The surface this binder covers on the Sll1388-like universal stress protein of Symsagittifera roscoffensis has two parts: the exposed edge of a β-strand, and a neighbouring helical stretch that mixes nonpolar and charged side chains. The binder is an 85-residue miniprotein. None of its versions has been made or assayed, so all structures and binding effects here are predictions.

Target sequence: MTCSSSSVIPRRVLIPIDKSEHSERALKFYFENTMKPNDHLILFHSIELPSMPVMAMGEAGADEWARMMRDEKNKAESLKAQYEKLVEDEPVTVEFEATDQNHKVGENACKAAKEKSANLIVIGSRGMGKVRRTVLGSVSDYILHHAHLPILIVPPEHRPSKSRQNSITSMTSASSKTSVSSKTSTSSR

Starting binder: NEEDDDGLRVRFTVEVNYAGEKFKIDFSDPDIAGLFMKLVIGLLKEGKPLEEVERRLRENYPYPDPISDKILEIIRELNRLKAAQ

In the starting model, binder Arg9, Arg11 and Thr13 form backbone hydrogen bonds with target Phe96, Ala98 and Asp100, while the binder's first helix lies against the helical stretch. Each variant is built on the best design so far, called the baseline, and compared with it.

The first variant changes binder Leu8 to Lys and Gly34 to Val, and is predicted to be a far weaker hit than the baseline. Leu8 normally rests against target Ala76, Glu77, Lys80, Phe96 and Glu97, while Gly34 grazes target Ala62 and Ala66. The variant cannot be placed reliably on the target. A positive charge near target Lys80 or a branched side chain between the helices could be responsible.

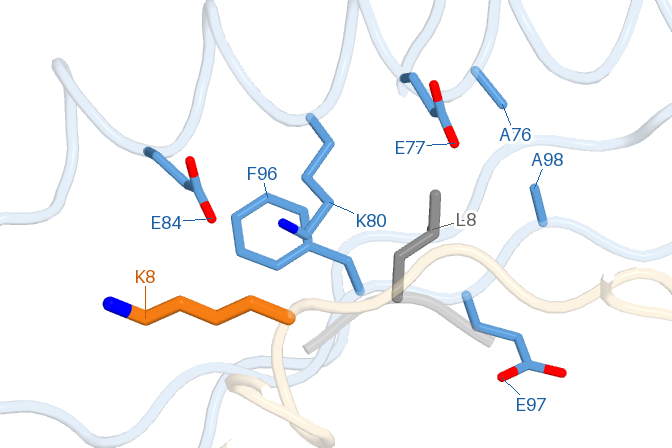
Binder Leu8 to Lys near target Ala76, Glu77, Lys80 and Phe96, with the old side chain gray, the new one orange and target residues blue. Each close-up shows one of several predicted models, with close polar atoms joined by dashes; some don't hold up in repeat predictions, and the text doesn't count them.

For binder Pro30 to Asp, the predicted change in binding is a large decrease. The proline, in the first helix, fits against target Met69, Arg70 and Lys73. Aspartate might seem a good partner for the two basic residues, but no dependable complex emerges, suggesting that the compact nonpolar ring matters more than a complementary charge.

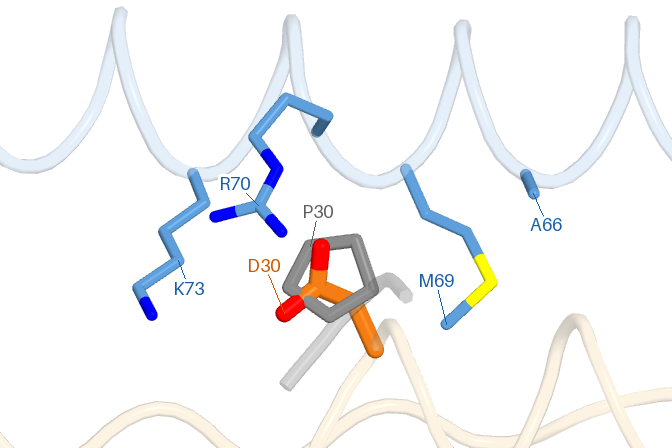
Binder Pro30 to Asp beside target Ala66, Met69, Arg70 and Lys73.

There is reason to expect that binder Met37 to Glu weakens binding. Further along the same helix, the methionine lies on target Val54, Met57 and Trp65, whereas glutamate only brushes Trp65. A carboxylate is costly to remove from water, and this greasy patch probably offers little in return.

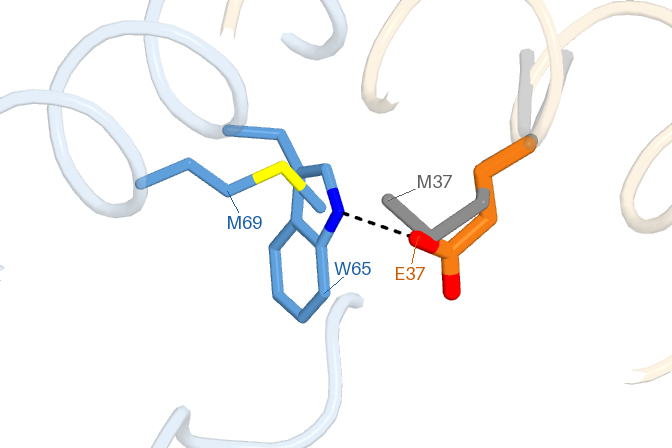
Binder Met37 to Glu near target Trp65 and Met69, with the old binder laid onto the new pose.

The binder with Gly34 to Ala is modelled as a far stronger hit. The new methyl group makes only light contact with target Ala62, Asp63 and Ala66, but binder Phe12, Pro30 and Met37 now also reach target Lys73, Ala66 and Ala62, respectively. Binder Lys24 no longer sits near the like charge of target Lys111, though binder Thr13 loses touch with target Gln101. Alanine favors a helix more than glycine does, so it may steady this segment while filling a small gap. This variant becomes the baseline.

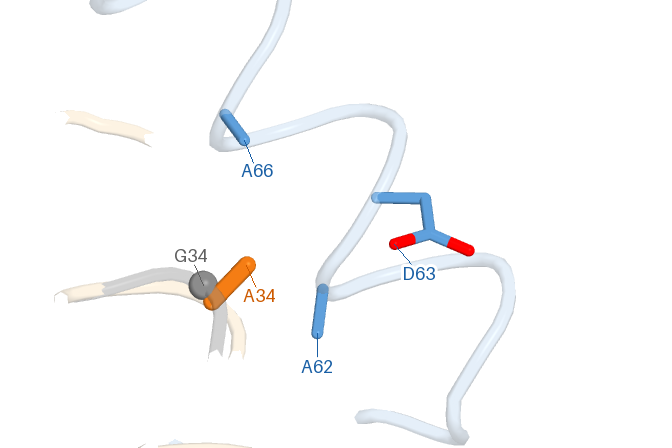
Binder Gly34 to Ala facing target Ala62, Asp63 and Ala66.

With binder Pro30 to Arg and Asp31 to Glu, computed binding falls sharply. In the baseline, the proline meets target Ala66, Met69, Arg70 and Lys73, and the aspartate forms a salt bridge with target Arg70. The variant has no trustworthy bound arrangement. Arginine may be repelled by the basic residues, or the longer glutamate may misplace the bridge.

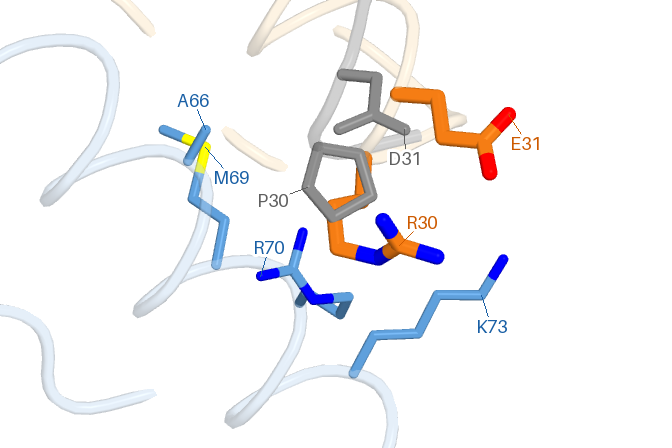
Binder Pro30 to Arg and Asp31 to Glu beside target Ala66, Met69, Arg70 and Lys73.

Binder Glu15 to Lys is expected to leave binding about the same. On the first strand, the glutamate just reaches target Val54, while the lysine forms a hydrogen bond to the backbone of target Gln101. Water competes for such bonds, which may be why this one adds little. The baseline keeps its glutamate.

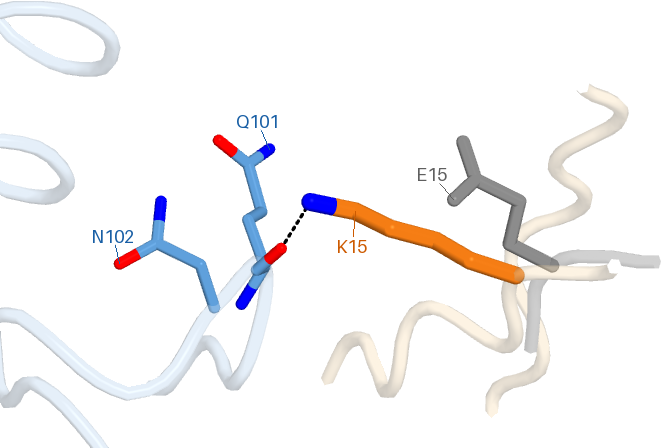
Binder Glu15 to Lys near target Gln101 and Asn102.

A binder carrying Asp65 to Pro is predicted to be a much weaker hit. Neither residue at this loop position makes lasting contact with the target. Elsewhere, target Glu59 loses both its salt bridge with binder Arg56 and its unfavorable proximity to binder Glu46. Proline restricts the backbone, so it may reshape the binder, but the contacts alone do not account for so large a loss.

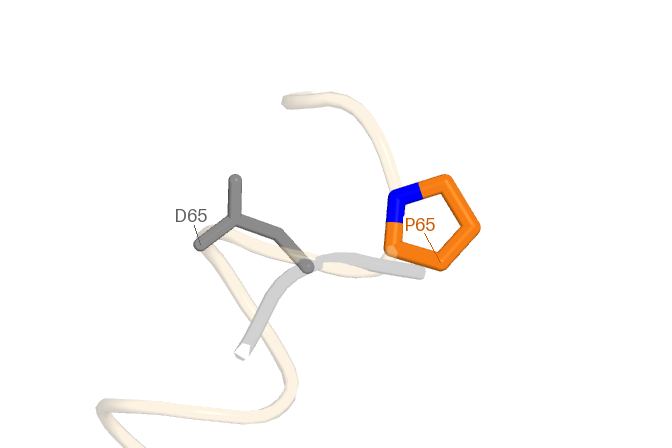
Binder Asp65 to Pro, with the old binder laid onto the new pose and no target residue near enough to draw.

For binder Met37 to Thr together with Tyr61 to Arg, the modelled change in binding is a large decrease. Threonine retains the contacts with target Met57 and Ala62 but gives up Val54 and Trp65. Binder position 61, in a loop, has no consistent target contact before or after. Binder Phe12 and Ser28 also let go of target Lys73. Reduced packing or a disturbed fold could be the cause, and this pair cannot distinguish them.

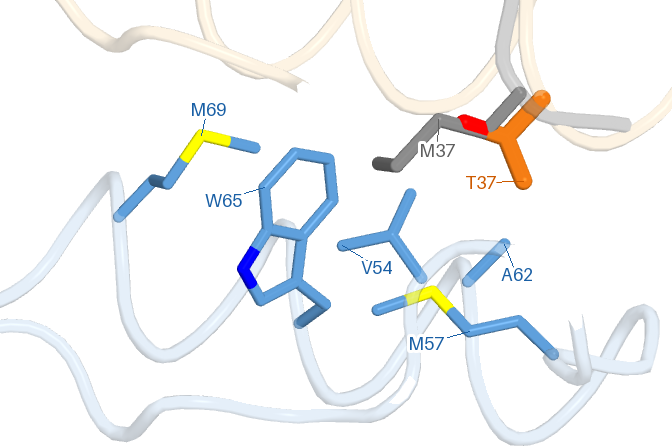
Binder Met37 to Thr among target Val54, Met57, Ala62 and Trp65.

There is reason to expect that binder Phe12 to Trp with Lys45 to Phe makes binding weaker. Phe12 projects from the first strand onto target Ile47, Leu49, Met69 and Lys73, and tryptophan trades Leu49 for Asp100. In the first helix, Phe45 gains nonpolar contact with target Val54 and Met55 but cannot keep the lysine's hydrogen bond to the backbone of target Met57. Binder Val10 and Ser28 lose target Lys73, and binder Met37 loses target Ala62, so the added bulk may unsettle the wider fit.

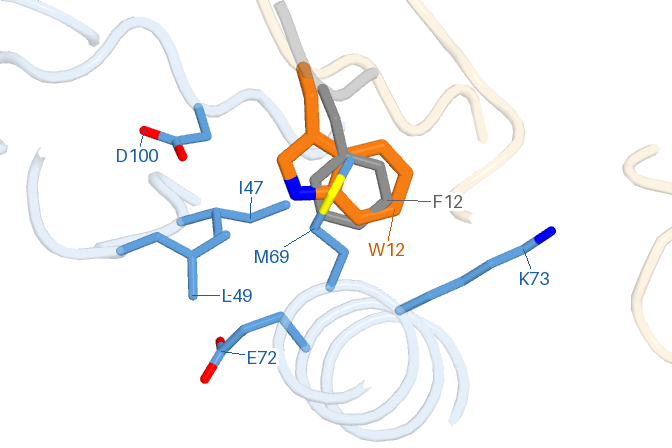
Binder Phe12 to Trp among target Ile47, Leu49, Met69, Lys73 and Asp100.

The binder with Arg11 to Thr is computed to be a hit comparable to the baseline. Salt bridges to target Glu97 and Glu115 disappear, while the backbone hydrogen bonds to target Ala98 and Asp100 and the contact with Thr99 survive. This strand position appears to rely more on its backbone than on its charge. The mutation is not carried forward.

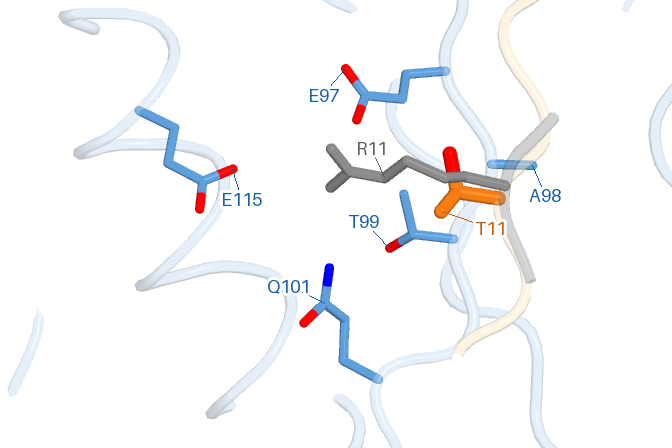
Binder Arg11 to Thr beside target Glu97, Ala98, Thr99 and Glu115.

With binder Thr13 to Gln and Pro30 to Phe, predicted binding drops steeply. Glutamine preserves the strand's backbone bond to target Asp100. Phenylalanine still touches target Met69 and Lys73 but not Ala66 or Arg70, and binder Val10, Phe12 and Ser28 all lose target Lys73. The pattern suggests that the larger ring fits poorly, although the glutamine may share the blame.

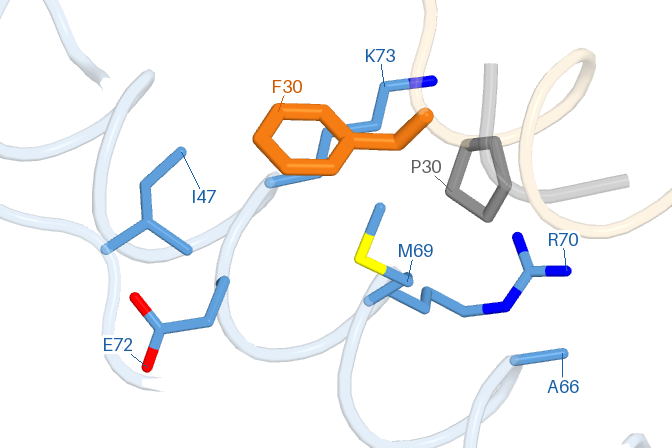
Binder Pro30 to Phe near target Ala66, Met69, Arg70 and Lys73.

Binder Ala34 to Leu can be expected to make binding much weaker. Leucine presses on target Ala62 and Ala66, which alanine only skims, but binder Pro30, Val40 and Ile41 come away from target Ala66, Val54 and Gly58, respectively. The larger side chain probably acts as a wedge, gaining local contact at the expense of the rest of the helix.

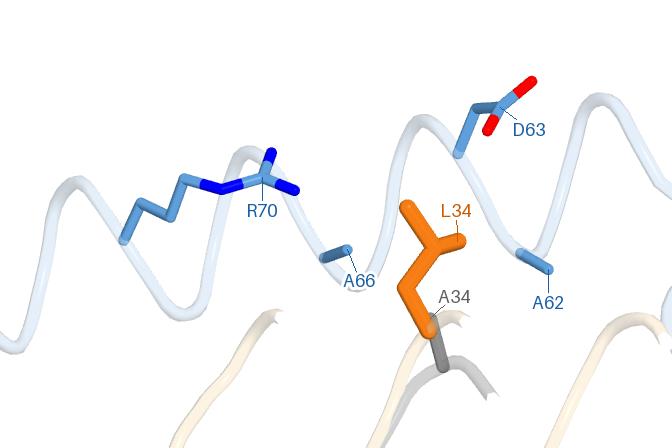
Binder Ala34 to Leu facing target Ala62, Asp63, Ala66 and Arg70.

Combining binder Phe12 to Trp with Ala34 to Phe gives a far weaker predicted hit. One mutation enlarges the ring beside target Ile47, Leu49 and Met69, and the other puts a ring where a methyl faces target Ala62 and Ala66. Crowding is plausible, but there is no reliable model of the complex to confirm it.

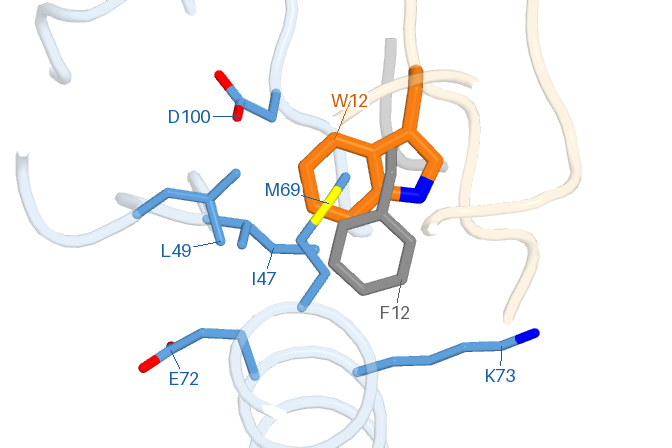
Binder Phe12 to Trp near target Ile47, Leu49, Met69 and Lys73.

For binder Asp5 to Glu with Met37 to Thr, the predicted change in binding is an increase. Binder position 5, in a loop, has no persistent target contact as either acid. Threonine gives up target Trp65 but holds Met57, Ala62 and, this time, Val54. These contacts do not explain the gain, and neither mutation can be credited alone. The result does suggest that Tyr61 to Arg contributed to the earlier loss with this threonine. Both mutations join Ala34 in the new baseline.

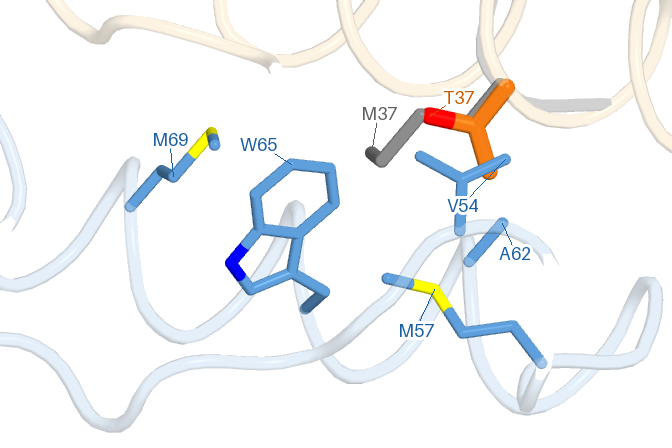
Binder Met37 to Thr beside target Val54, Met57, Ala62 and Trp65.

There is reason to expect that binder Pro66 to Ser weakens binding. This position lies in the binder's third helix, and neither side chain steadily engages the target. The contacts offer no explanation, though proline's rigidity may help maintain the fold.

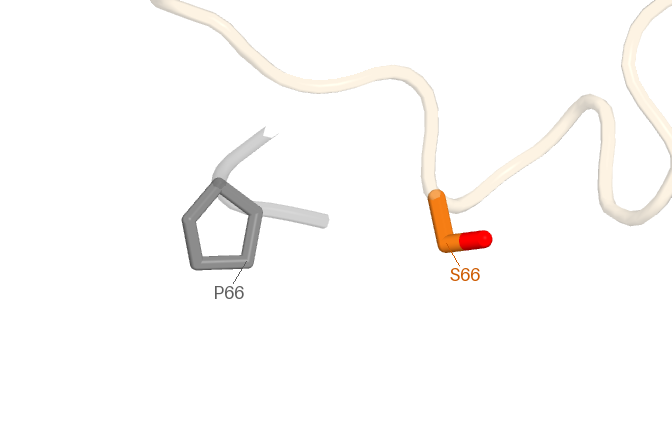
Binder Pro66 to Ser, with the old binder laid onto the new pose and no target residue close enough to show.

The binder with Phe27 to Leu is modelled as a much weaker hit. Phe27, on the second strand, has no regular contact with the target, yet the variant yields no convincing complex. The aromatic ring may support the binder's own packing in a way that the smaller leucine cannot.

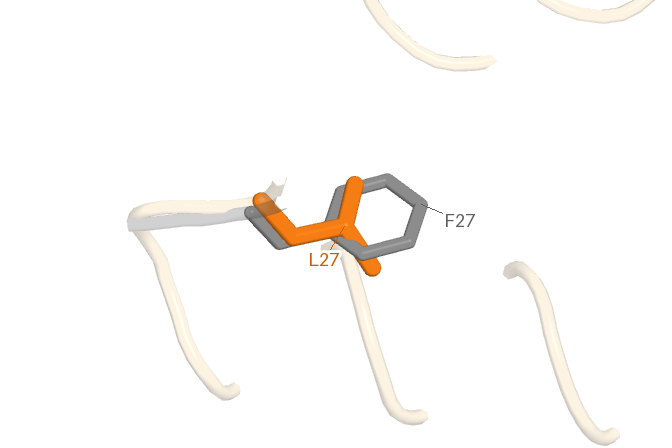
Binder Phe27 to Leu, with no target residue near enough to draw.

For binder Phe12 to Trp alone, the computed change in binding is a large decrease. Tryptophan keeps the contacts with target Ile47, Leu49, Met69 and Lys73 and adds Asp100. However, target Lys73 again loses its contact with binder Val10 and its hydrogen bond to the backbone of binder Ser28. As with Leu34 in the binder, the bigger residue seems to gain contact by displacing its neighbours.

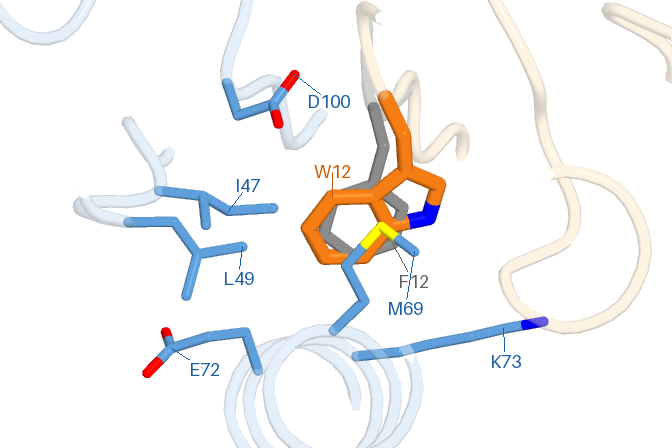
Binder Phe12 to Trp surrounded by target Ile47, Leu49, Met69, Glu72, Lys73 and Asp100.

The best design overall carries Asp5 to Glu, Gly34 to Ala and Met37 to Thr. It is predicted to bind far better than the starting binder, and its interface is modelled with confidence.

Final binder: NEEDEDGLRVRFTVEVNYAGEKFKIDFSDPDIAALFTKLVIGLLKEGKPLEEVERRLRENYPYPDPISDKILEIIRELNRLKAAQ

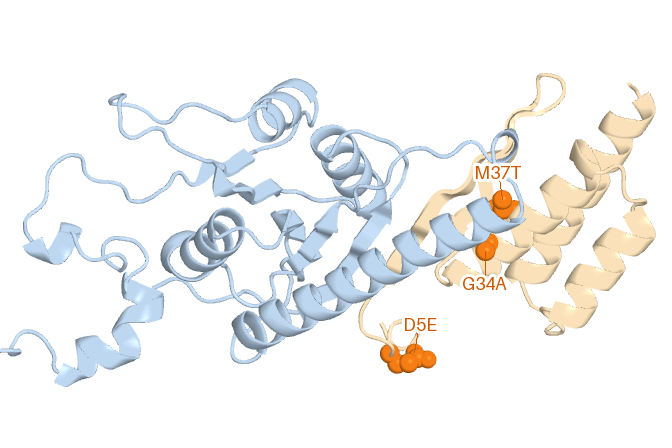
The final complex, with the target pale blue, the binder pale orange and the mutated binder side chains Glu5, Ala34 and Thr37 as orange spheres.

Against this target, the predictions favor a binder strand whose positions 9, 11 and 13 pair through the backbone with target Phe96, Ala98 and Asp100. The salt bridges from binder position 11 appear dispensable, and position 15 accepts either charge. Beside this pairing, the best models keep binder Leu8 against target Ala76 and Phe96, and prefer phenylalanine to tryptophan at binder position 12, next to target Ile47, Leu49 and Met69.

Along the binder's first helix, the predictions favor compact side chains: proline at 30, alanine rather than glycine or anything bulky at 34, and an uncharged residue such as threonine or methionine at 37, facing target Val54 and Met57. Binder Val40, Ile41 and Leu44 extend this nonpolar contact, while binder Asp31, Lys38 and Arg56 form salt bridges with target Arg70, Asp63 and Glu59, although no variant isolates their contributions. The changes to avoid in the binder are extra bulk at 12 or 34, replacement of Pro30 and a negative charge at 37. Binder Phe27, Asp65 and Pro66 are also best kept, since the mutations tried there lower predicted binding even though these residues make no steady contact with the target.